# Designing a minibinder for MK0273

An arginine, with its long arm and flat, positively charged tip, sits on a strand of the target, the UPF0235 protein MK0273 from Methanopyrus kandleri. The surrounding site mixes leucines with charged and polar residues.

Target sequence: MESPVKEHREGTLIRVRVNPDADTTDLKGVDEWRGVLEVDVAAPPVKGKANRELLEFLGRKLNTTCELVSGEKSREKLVLARDVSVDEVKERLGLR

The binder begins as this 70-residue helical design: SDQEILKEARRVYYSYINGKDKSIEVIRQTFLDLKNLVSKLSDKEPSDVGDEIDYFISFMYMQYIEKLNQ

Co-folded model of the target and the binder:
């Protein structure tokens, strides 16, 4: 079992798998085997639109700044959620 | 071209992998160089080229946080 979240000095790292062009932006759950958070994103996968929608969505859910560490051109992304602990991320996203 | 960008990304990544200098400064610079390269790719998403370079970036970032924890 793999967790999608990991402690970081400046917050929490979140591994995310994105499904773009969805009807709504929504958290779909956790693939515990791969250790990724699955997120539908209501934006096309062009010109960074899906990336911005993802980061804004997570930022609202976590009430903090989220930035993309890797995955600019990939469905699997590594996101840094600044100034929140692993426990806060789990609580706010309803994980476990 | 995206293939030329991939070739340079591979050179940067494997220069780190095969090199002796594993200092945090080299790790950070390698990460930043790869981030700059992926930003130059065409707007097509997803792509096999993008997937490979993003893997390199994720690996380098995990190397960086491992060094910070030492």
């Amino acid at each position: 079992m793999e967790s999608p979240v990991k402690e970081h000095r400046e917050g929490t790292l979140i591994r995310v798998r994105v499904n773009p062009d969805a009807d709504t932006t929504d958290l779909k759950g956790v693939d515990e085997w791969r250790g990724v958070l699955e997120v539908d994103v209501a934006a096309p996968p062009v010109k960074g639109k899906a990336n911005r929608e993802l980061l804004e969505f997570l930022g609202r859910k976590l009430n903090t700044t989220c930035e993309l560490v890797s995955g600019e051109k990939s469905r699997e992304k590594l996101v840094l959620a600044r100034d929140v602990s692993v426990d806060e991320v789990k609580e706010r996203l309803g994980l476990r | 071209s995206d293939q030329e960008i991939l070739k340079e990304a591979r050179r940067v990544y494997y220069s780190y992998i095969n090199g002796k200098d594993k200092s945090i400064e080299v790790i950070r610079q390698t990460f930043l160089d790869l981030k700059n390269l992926v930003s130059k790719l065409s707007d097509k998403e997803p792509s096999d080229v993008g997937d490979e370079i993003d893997y390199f970036i994720s690996f380098m970032y995990m190397q960086y946080i491992e060094k910070l924890n030492q």

None of these binders has been made or assayed, so every structure and outcome is computed. Each step alters the best design so far, and the changed residues always belong to the binder.

1. What does M62F, in helix 3, do to the starting design? Predicted binding is improved, and the change is kept. The starting binder cannot be placed reliably on the target, whereas F62 settles against target P4, V5, K6, L13, R15 and L78. A flat ring probably suits this patch of nonpolar side chains and lysine and arginine stems.

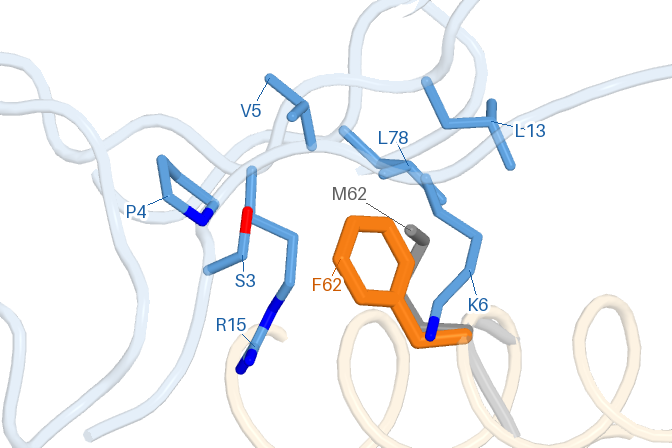
M62F beside target P4, V5, K6, L13, R15 and L78, with the old binder laid onto the new pose, the old side chain gray, the new one orange and target residues blue. These views use one predicted model apiece and draw its polar contacts as dashes; a bond that most other predictions lack is treated as absent in the text.

2. How do E45D, in the loop before helix 3, and D54Y, within that helix, fare together? The pair is far superior by the score, and both are carried forward. Position 45 goes from grazing the target to having no lasting contact. Y54 gives up the aspartate's hydrogen bond to target S74 and its contact with E76, and lies against target G71 and S74. Binder D51 now bonds to that serine, and the backbone of binder Y55 to target R15. The ring may cover the small loop residues well, though this step cannot divide the credit.

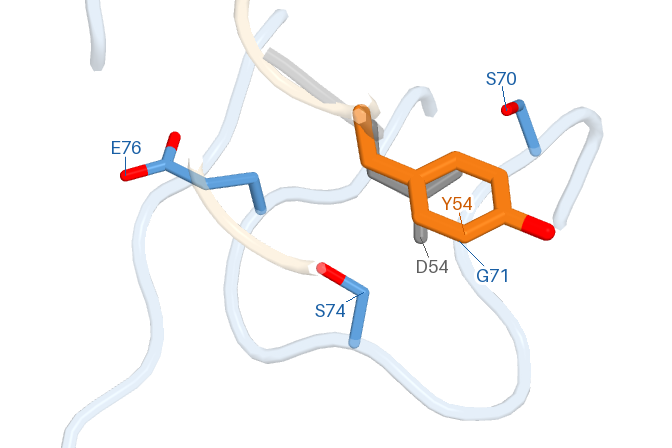
D54Y with target S70, G71, S74 and E76.

3. What follows from Y55F and F62M, both in helix 3? The variant underperforms in silico and is dropped. Lacking a hydroxyl, F55 loses the hydrogen bond to the backbone of target R34, along with contact with V36. M62 misses target P4 and L78, and binder D51 loses its salt bridge to target R17. Either change could be responsible.

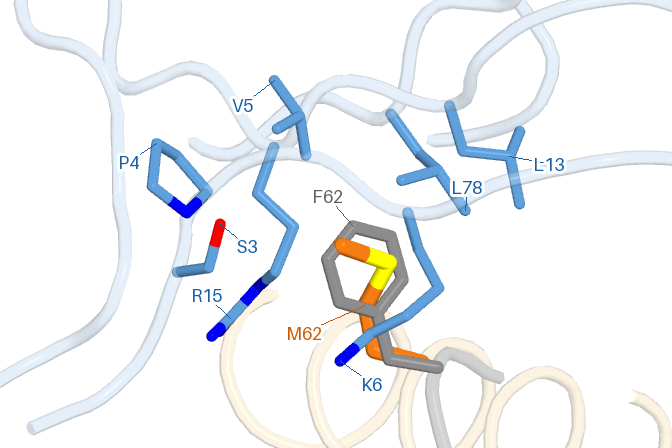
F62M among target P4, V5, K6, L13, R15 and L78.

4. What is the effect of D51Q, early in helix 3? Predicted binding is greatly reduced, so D51 stays. The aspartate forms salt bridges with target R17 and R75, and hydrogen bonds with S74 and the R75 backbone. With glutamine, the model finds no dependable arrangement of the complex. A short, negatively charged side chain seems to be needed between these arginines.

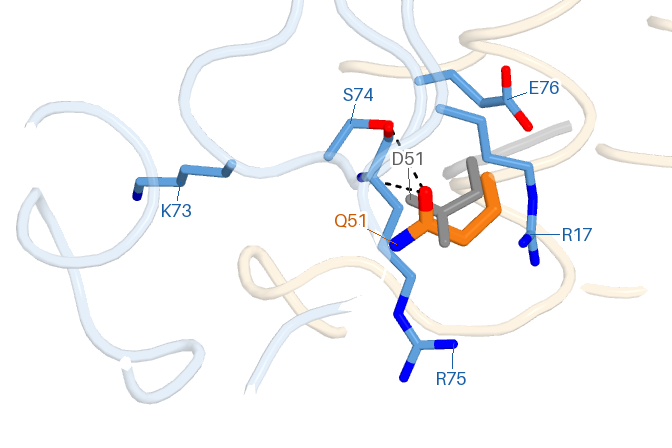
D51Q near target R17, S74 and R75.

5. How does S58Q, midway along helix 3, compare? It is slightly inferior by the score and is set aside. Serine hydrogen bonds to target R15, while glutamine bonds to target S70 and the E76 backbone and also touches K77 and L78. Meanwhile binder Y55 parts from target V36, and binder F59 from target R15. Those losses may offset what the longer side chain gains.

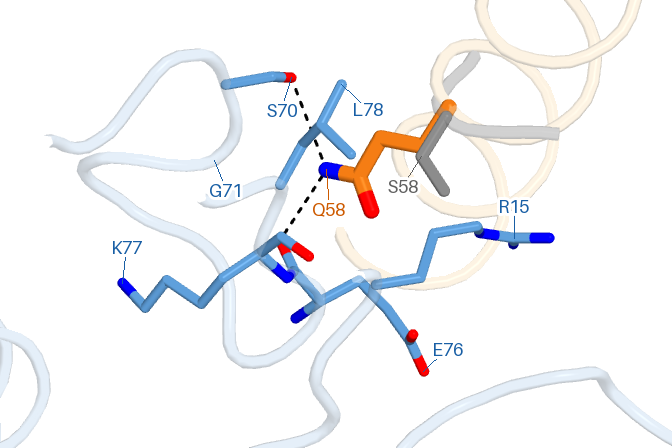
S58Q with target R15, S70, E76, K77 and L78.

6. What happens with E66L and N69H, at the end of helix 3? They are expected to reduce affinity sharply, and neither is kept. A salt bridge to target K6 and a hydrogen bond to the backbone of target E7 both give way to simple packing, and binder Y55 stops resting on target R15. Losing both polar links may loosen this end of the helix, but the separate costs are unknown.

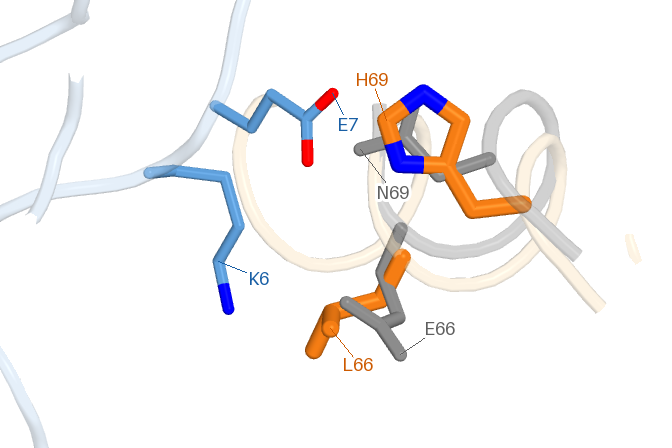
E66L and N69H opposite target K6 and E7.

7. What comes of S15D in helix 1 together with S58N in helix 3? Predicted binding is slightly improved, and both join the best design so far. Position 15 makes no stable contact in either form. N58 trades the serine's bond to target R15 for bonds to target S70 and the E76 backbone, and binder I65 gains contact with target L13. Asparagine may reach these partners more comfortably than glutamine, although S15D could also contribute.

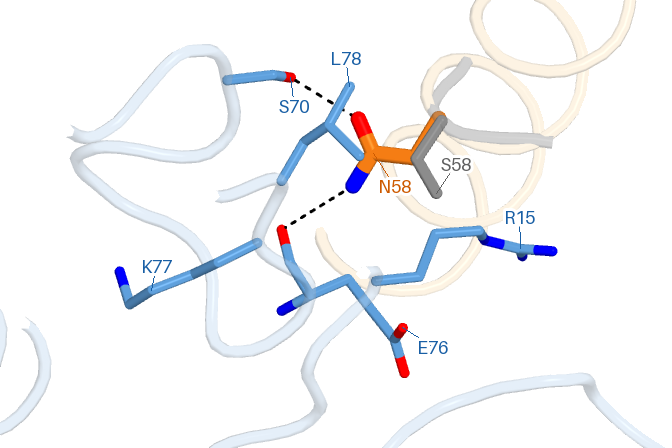
S58N alongside target R15, S70 and E76.

8. What does P46Y do in the loop before helix 3? It is expected to enhance affinity and is retained. Proline only brushes target K73 and R75, whereas tyrosine lies against target P45, K73, S74 and R75 and hydrogen bonds to K77. Its backbone also bonds to target R75 and the K73 backbone, and binder D45 now rests on that lysine. The gain plausibly comes from both the larger side chain and the backbone NH that proline lacks.

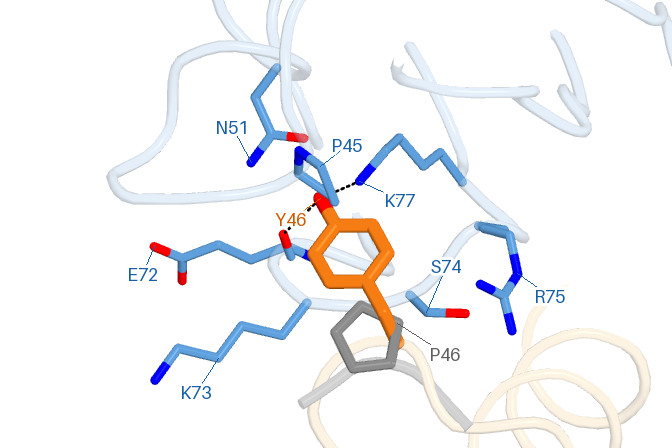
P46Y among target P45, K73, S74, R75 and K77.

9. How does the design respond to L32Q in helix 2 and Y54D in helix 3? The combination is predicted to be harmful and is discarded. Neither residue at 32 engages the target steadily. D54 hydrogen bonds to target S74 but leaves G71, while binder Y46 loses its bond to target K77 and binder N58 its bond to the target E76 backbone. The contacts point to position 54, without excluding an effect of L32Q on the binder's fold.

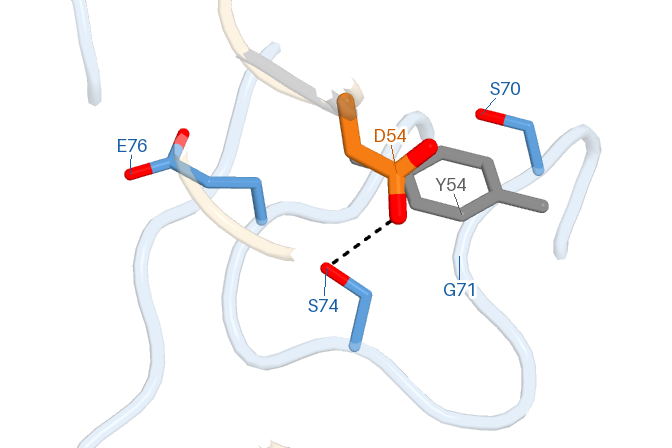
Y54D next to target S70, G71, S74 and E76.

10. What about D45E in the loop with F56Y in helix 3? Predicted binding is essentially unchanged, and the best design so far stands. Either acid at 45 touches target K73 and forms a salt bridge with it, and neither ring at 56 has a persistent target partner. The flexible lysine can probably accommodate both lengths of acid.

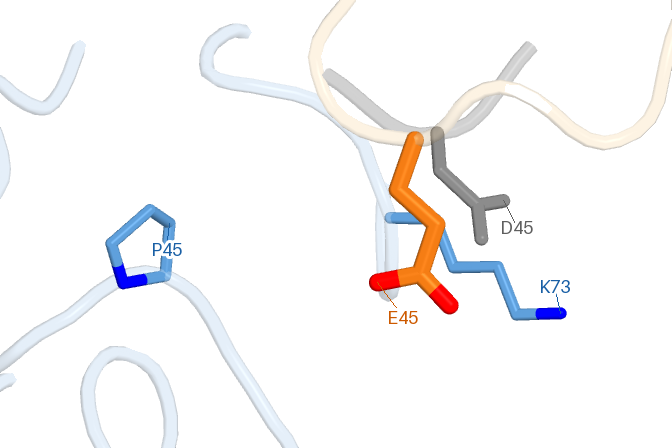
D45E with target P45 and K73.

11. Where do Y46P in the loop and F62L in helix 3 lead? This variant underperforms by a wide margin in silico and is rejected. Proline keeps only a contact with target K73, without the tyrosine's hydrogen bonds. Leucine reaches target L13 and R15 but no longer P4, V5, K6 or L78. Binder D51 also loses its bridge to target R17, and binder Y55 its bond to target R34. Weakening two separate patches may unsettle the helix between them.

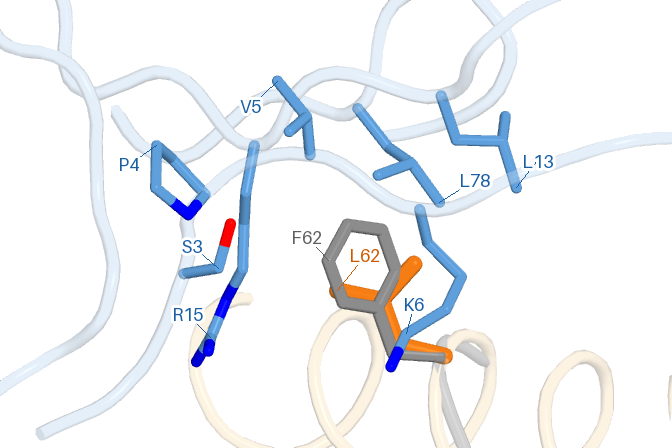
F62L facing target P4, V5, K6, L13, R15 and L78.

12. What results from D51A and N58E, both in helix 3? The pair is far inferior by the score, so neither is adopted. The binder no longer has a reliable placement from which to read contacts. Alanine cannot reproduce the salt bridges to target R17 and R75, and glutamate might be repelled by target E76. The result agrees with step 4, though it does not isolate position 51.

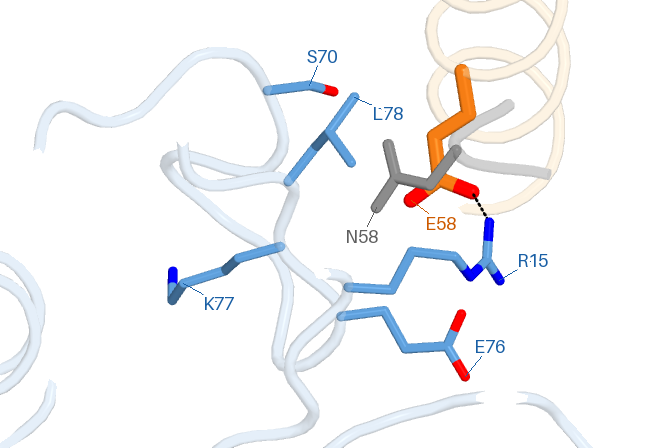
N58E near target R15, S70 and E76.

13. What does E66A do near the end of helix 3? It is predicted to be harmless but brings no gain, so E66 remains. Alanine loses the salt bridge and scarcely reaches target K6. Binder I65 picks up target H8, while the backbone of binder Y55 loses its bond to target R15. The bridge appears dispensable, so its loss alone is unlikely to explain step 6.

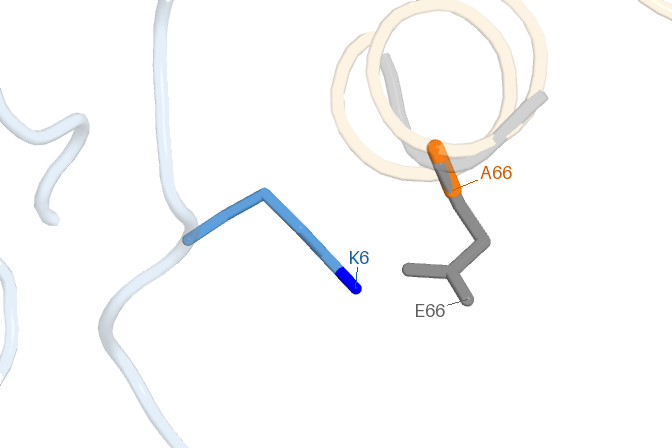
E66A beside target K6.

14. How do F31Y in helix 2 and N69Q in helix 3 perform? They leave predicted binding about the same and are not carried forward. Position 31 has no regular contact with the target, and Q69 preserves the hydrogen bond to the backbone of target E7. Packing shifts a little elsewhere, but an amide of either length seems to serve.

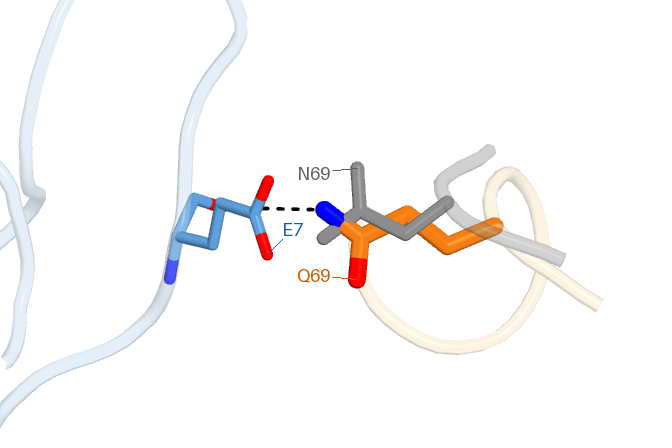
N69Q beside target E7.

15. What happens when E66D shortens the acid in helix 3? Predicted binding is practically unchanged, and the design keeps E66. Aspartate still forms the salt bridge with target K6 and also rests against it, while binder Y55 gains contact with target V36. Together with the alanine result, this suggests a fairly tolerant position.

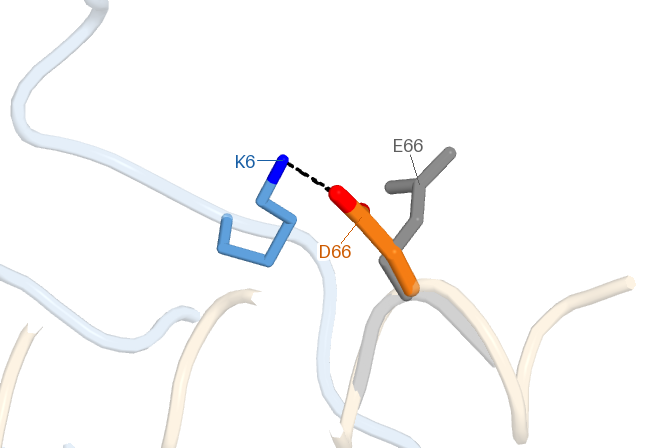
E66D with target K6.

16. What does Y46E do in the binder's loop? It is expected to reduce affinity, so tyrosine stays. Glutamate keeps the backbone hydrogen bonds to target K73 and R75 and still touches P45, S74 and R75. However, it loses the packing against target K73 and the bond to K77, and it forms no salt bridge despite these basic neighbours. The tyrosine side chain therefore seems to matter beyond its backbone.

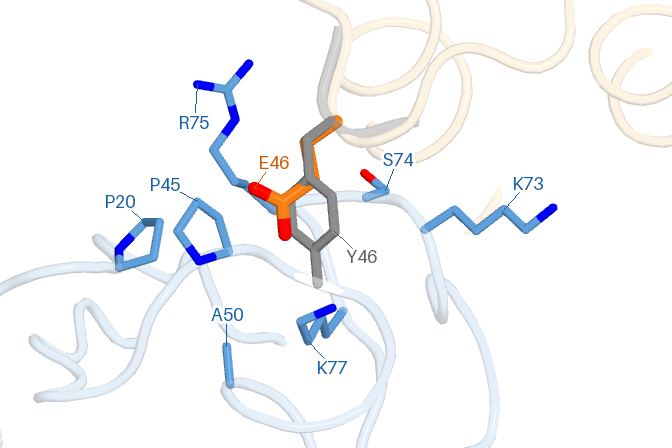
Y46E among target P45, K73, S74, R75 and K77.

17. How does Y54D, in helix 3, fare by itself? Predicted binding is reduced, and Y54 is retained. As in step 9, aspartate bonds to target S74 but leaves G71, and the bonds from binder Y46 to target K77 and from binder N58 to target E76 disappear. This change is costly without L32Q, perhaps because the ring holds the target loop in position for its neighbours.

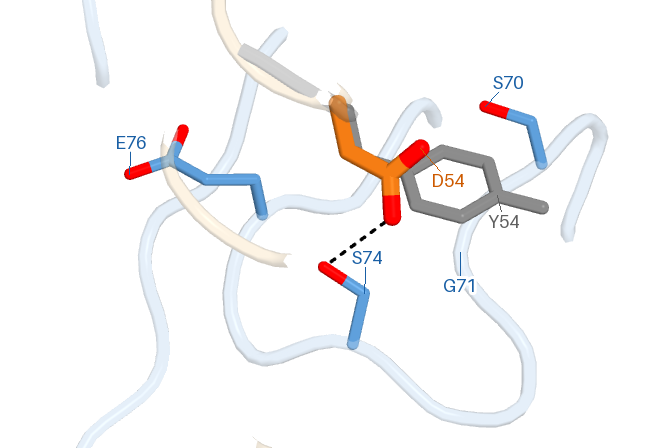
Y54D opposite target S70, G71, S74 and E76.

18. What is the outcome of F62W in helix 3? Tryptophan underperforms phenylalanine in silico and is not kept. It touches the same target residues, but contacts shift around it. Binder Y55 loses its hydrogen bonds to target R15 and R34, binder I65 moves from target L13 to H8, and binder Y46 gains a bond to target N51. The bulkier ring may nudge the helix out of its preferred seat.

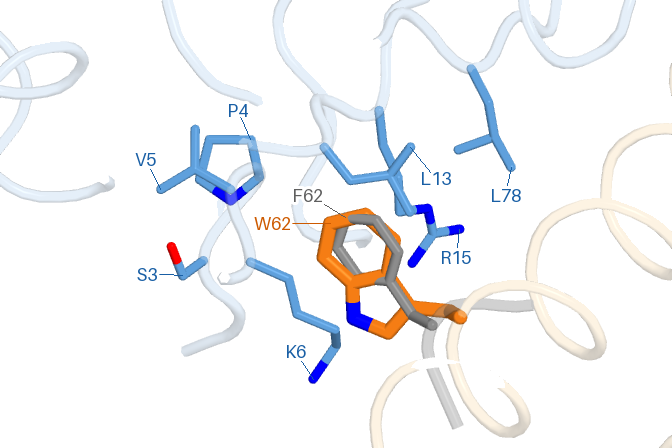
F62W with target P4, V5, K6, L13, R15 and L78.

19. What do D45E in the loop and N58M in helix 3 produce? The pair is predicted to be very harmful and is dropped. E45 touches target K73 without a salt bridge. M58 lies against target R15, S70, E76, K77 and L78 but makes none of the asparagine's hydrogen bonds, and binder Y54, Y55 and I65 lose contacts too. Since D45E is tolerated in step 10, the likelier cause is a long nonpolar side chain in a polar spot.

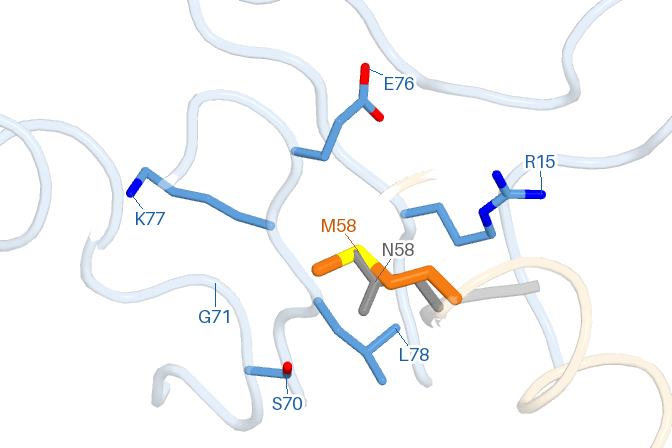
N58M among target R15, S70, E76, K77 and L78.

The best design overall comes from step 8 and carries S15D, E45D, P46Y, D54Y, S58N and M62F. It is far superior to the start by the score, and its interface is modelled with confidence.

Final sequence: SDQEILKEARRVYYDYINGKDKSIEVIRQTFLDLKNLVSKLSDKDYSDVGDEIYYFINFMYFQYIEKLNQ

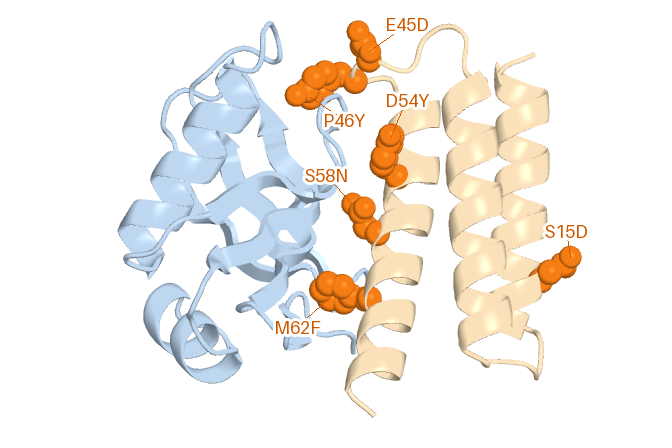
The whole final complex, with the target pale blue, the binder pale orange and the side chains that differ from the start as orange spheres.

For this target, the predictions favor an interface carried by binder helix 3 and the loop before it. They favor aspartate at 51, between target R17 and R75, and phenylalanine at 62, on the patch around target L13 and L78. Tyrosines at 46 and 54 suit the target loop from G71 to R75. A short polar residue, asparagine or serine, fits at 58. Tyrosine at 55 and an amide at 69 supply hydrogen bonds in the models, although neither position is changed alone. Binder position 45 appears to accept either acid, and 66 accepts either acid or alanine.

The predictions argue against removing the charge at 51, enlarging the ring at 62, placing proline at 46, or replacing the tyrosine at 46 or 54 with an acid. Methionine or leucine at 62, long side chains at 58, and E66L with N69H also look unfavorable, though much of that evidence comes from paired changes.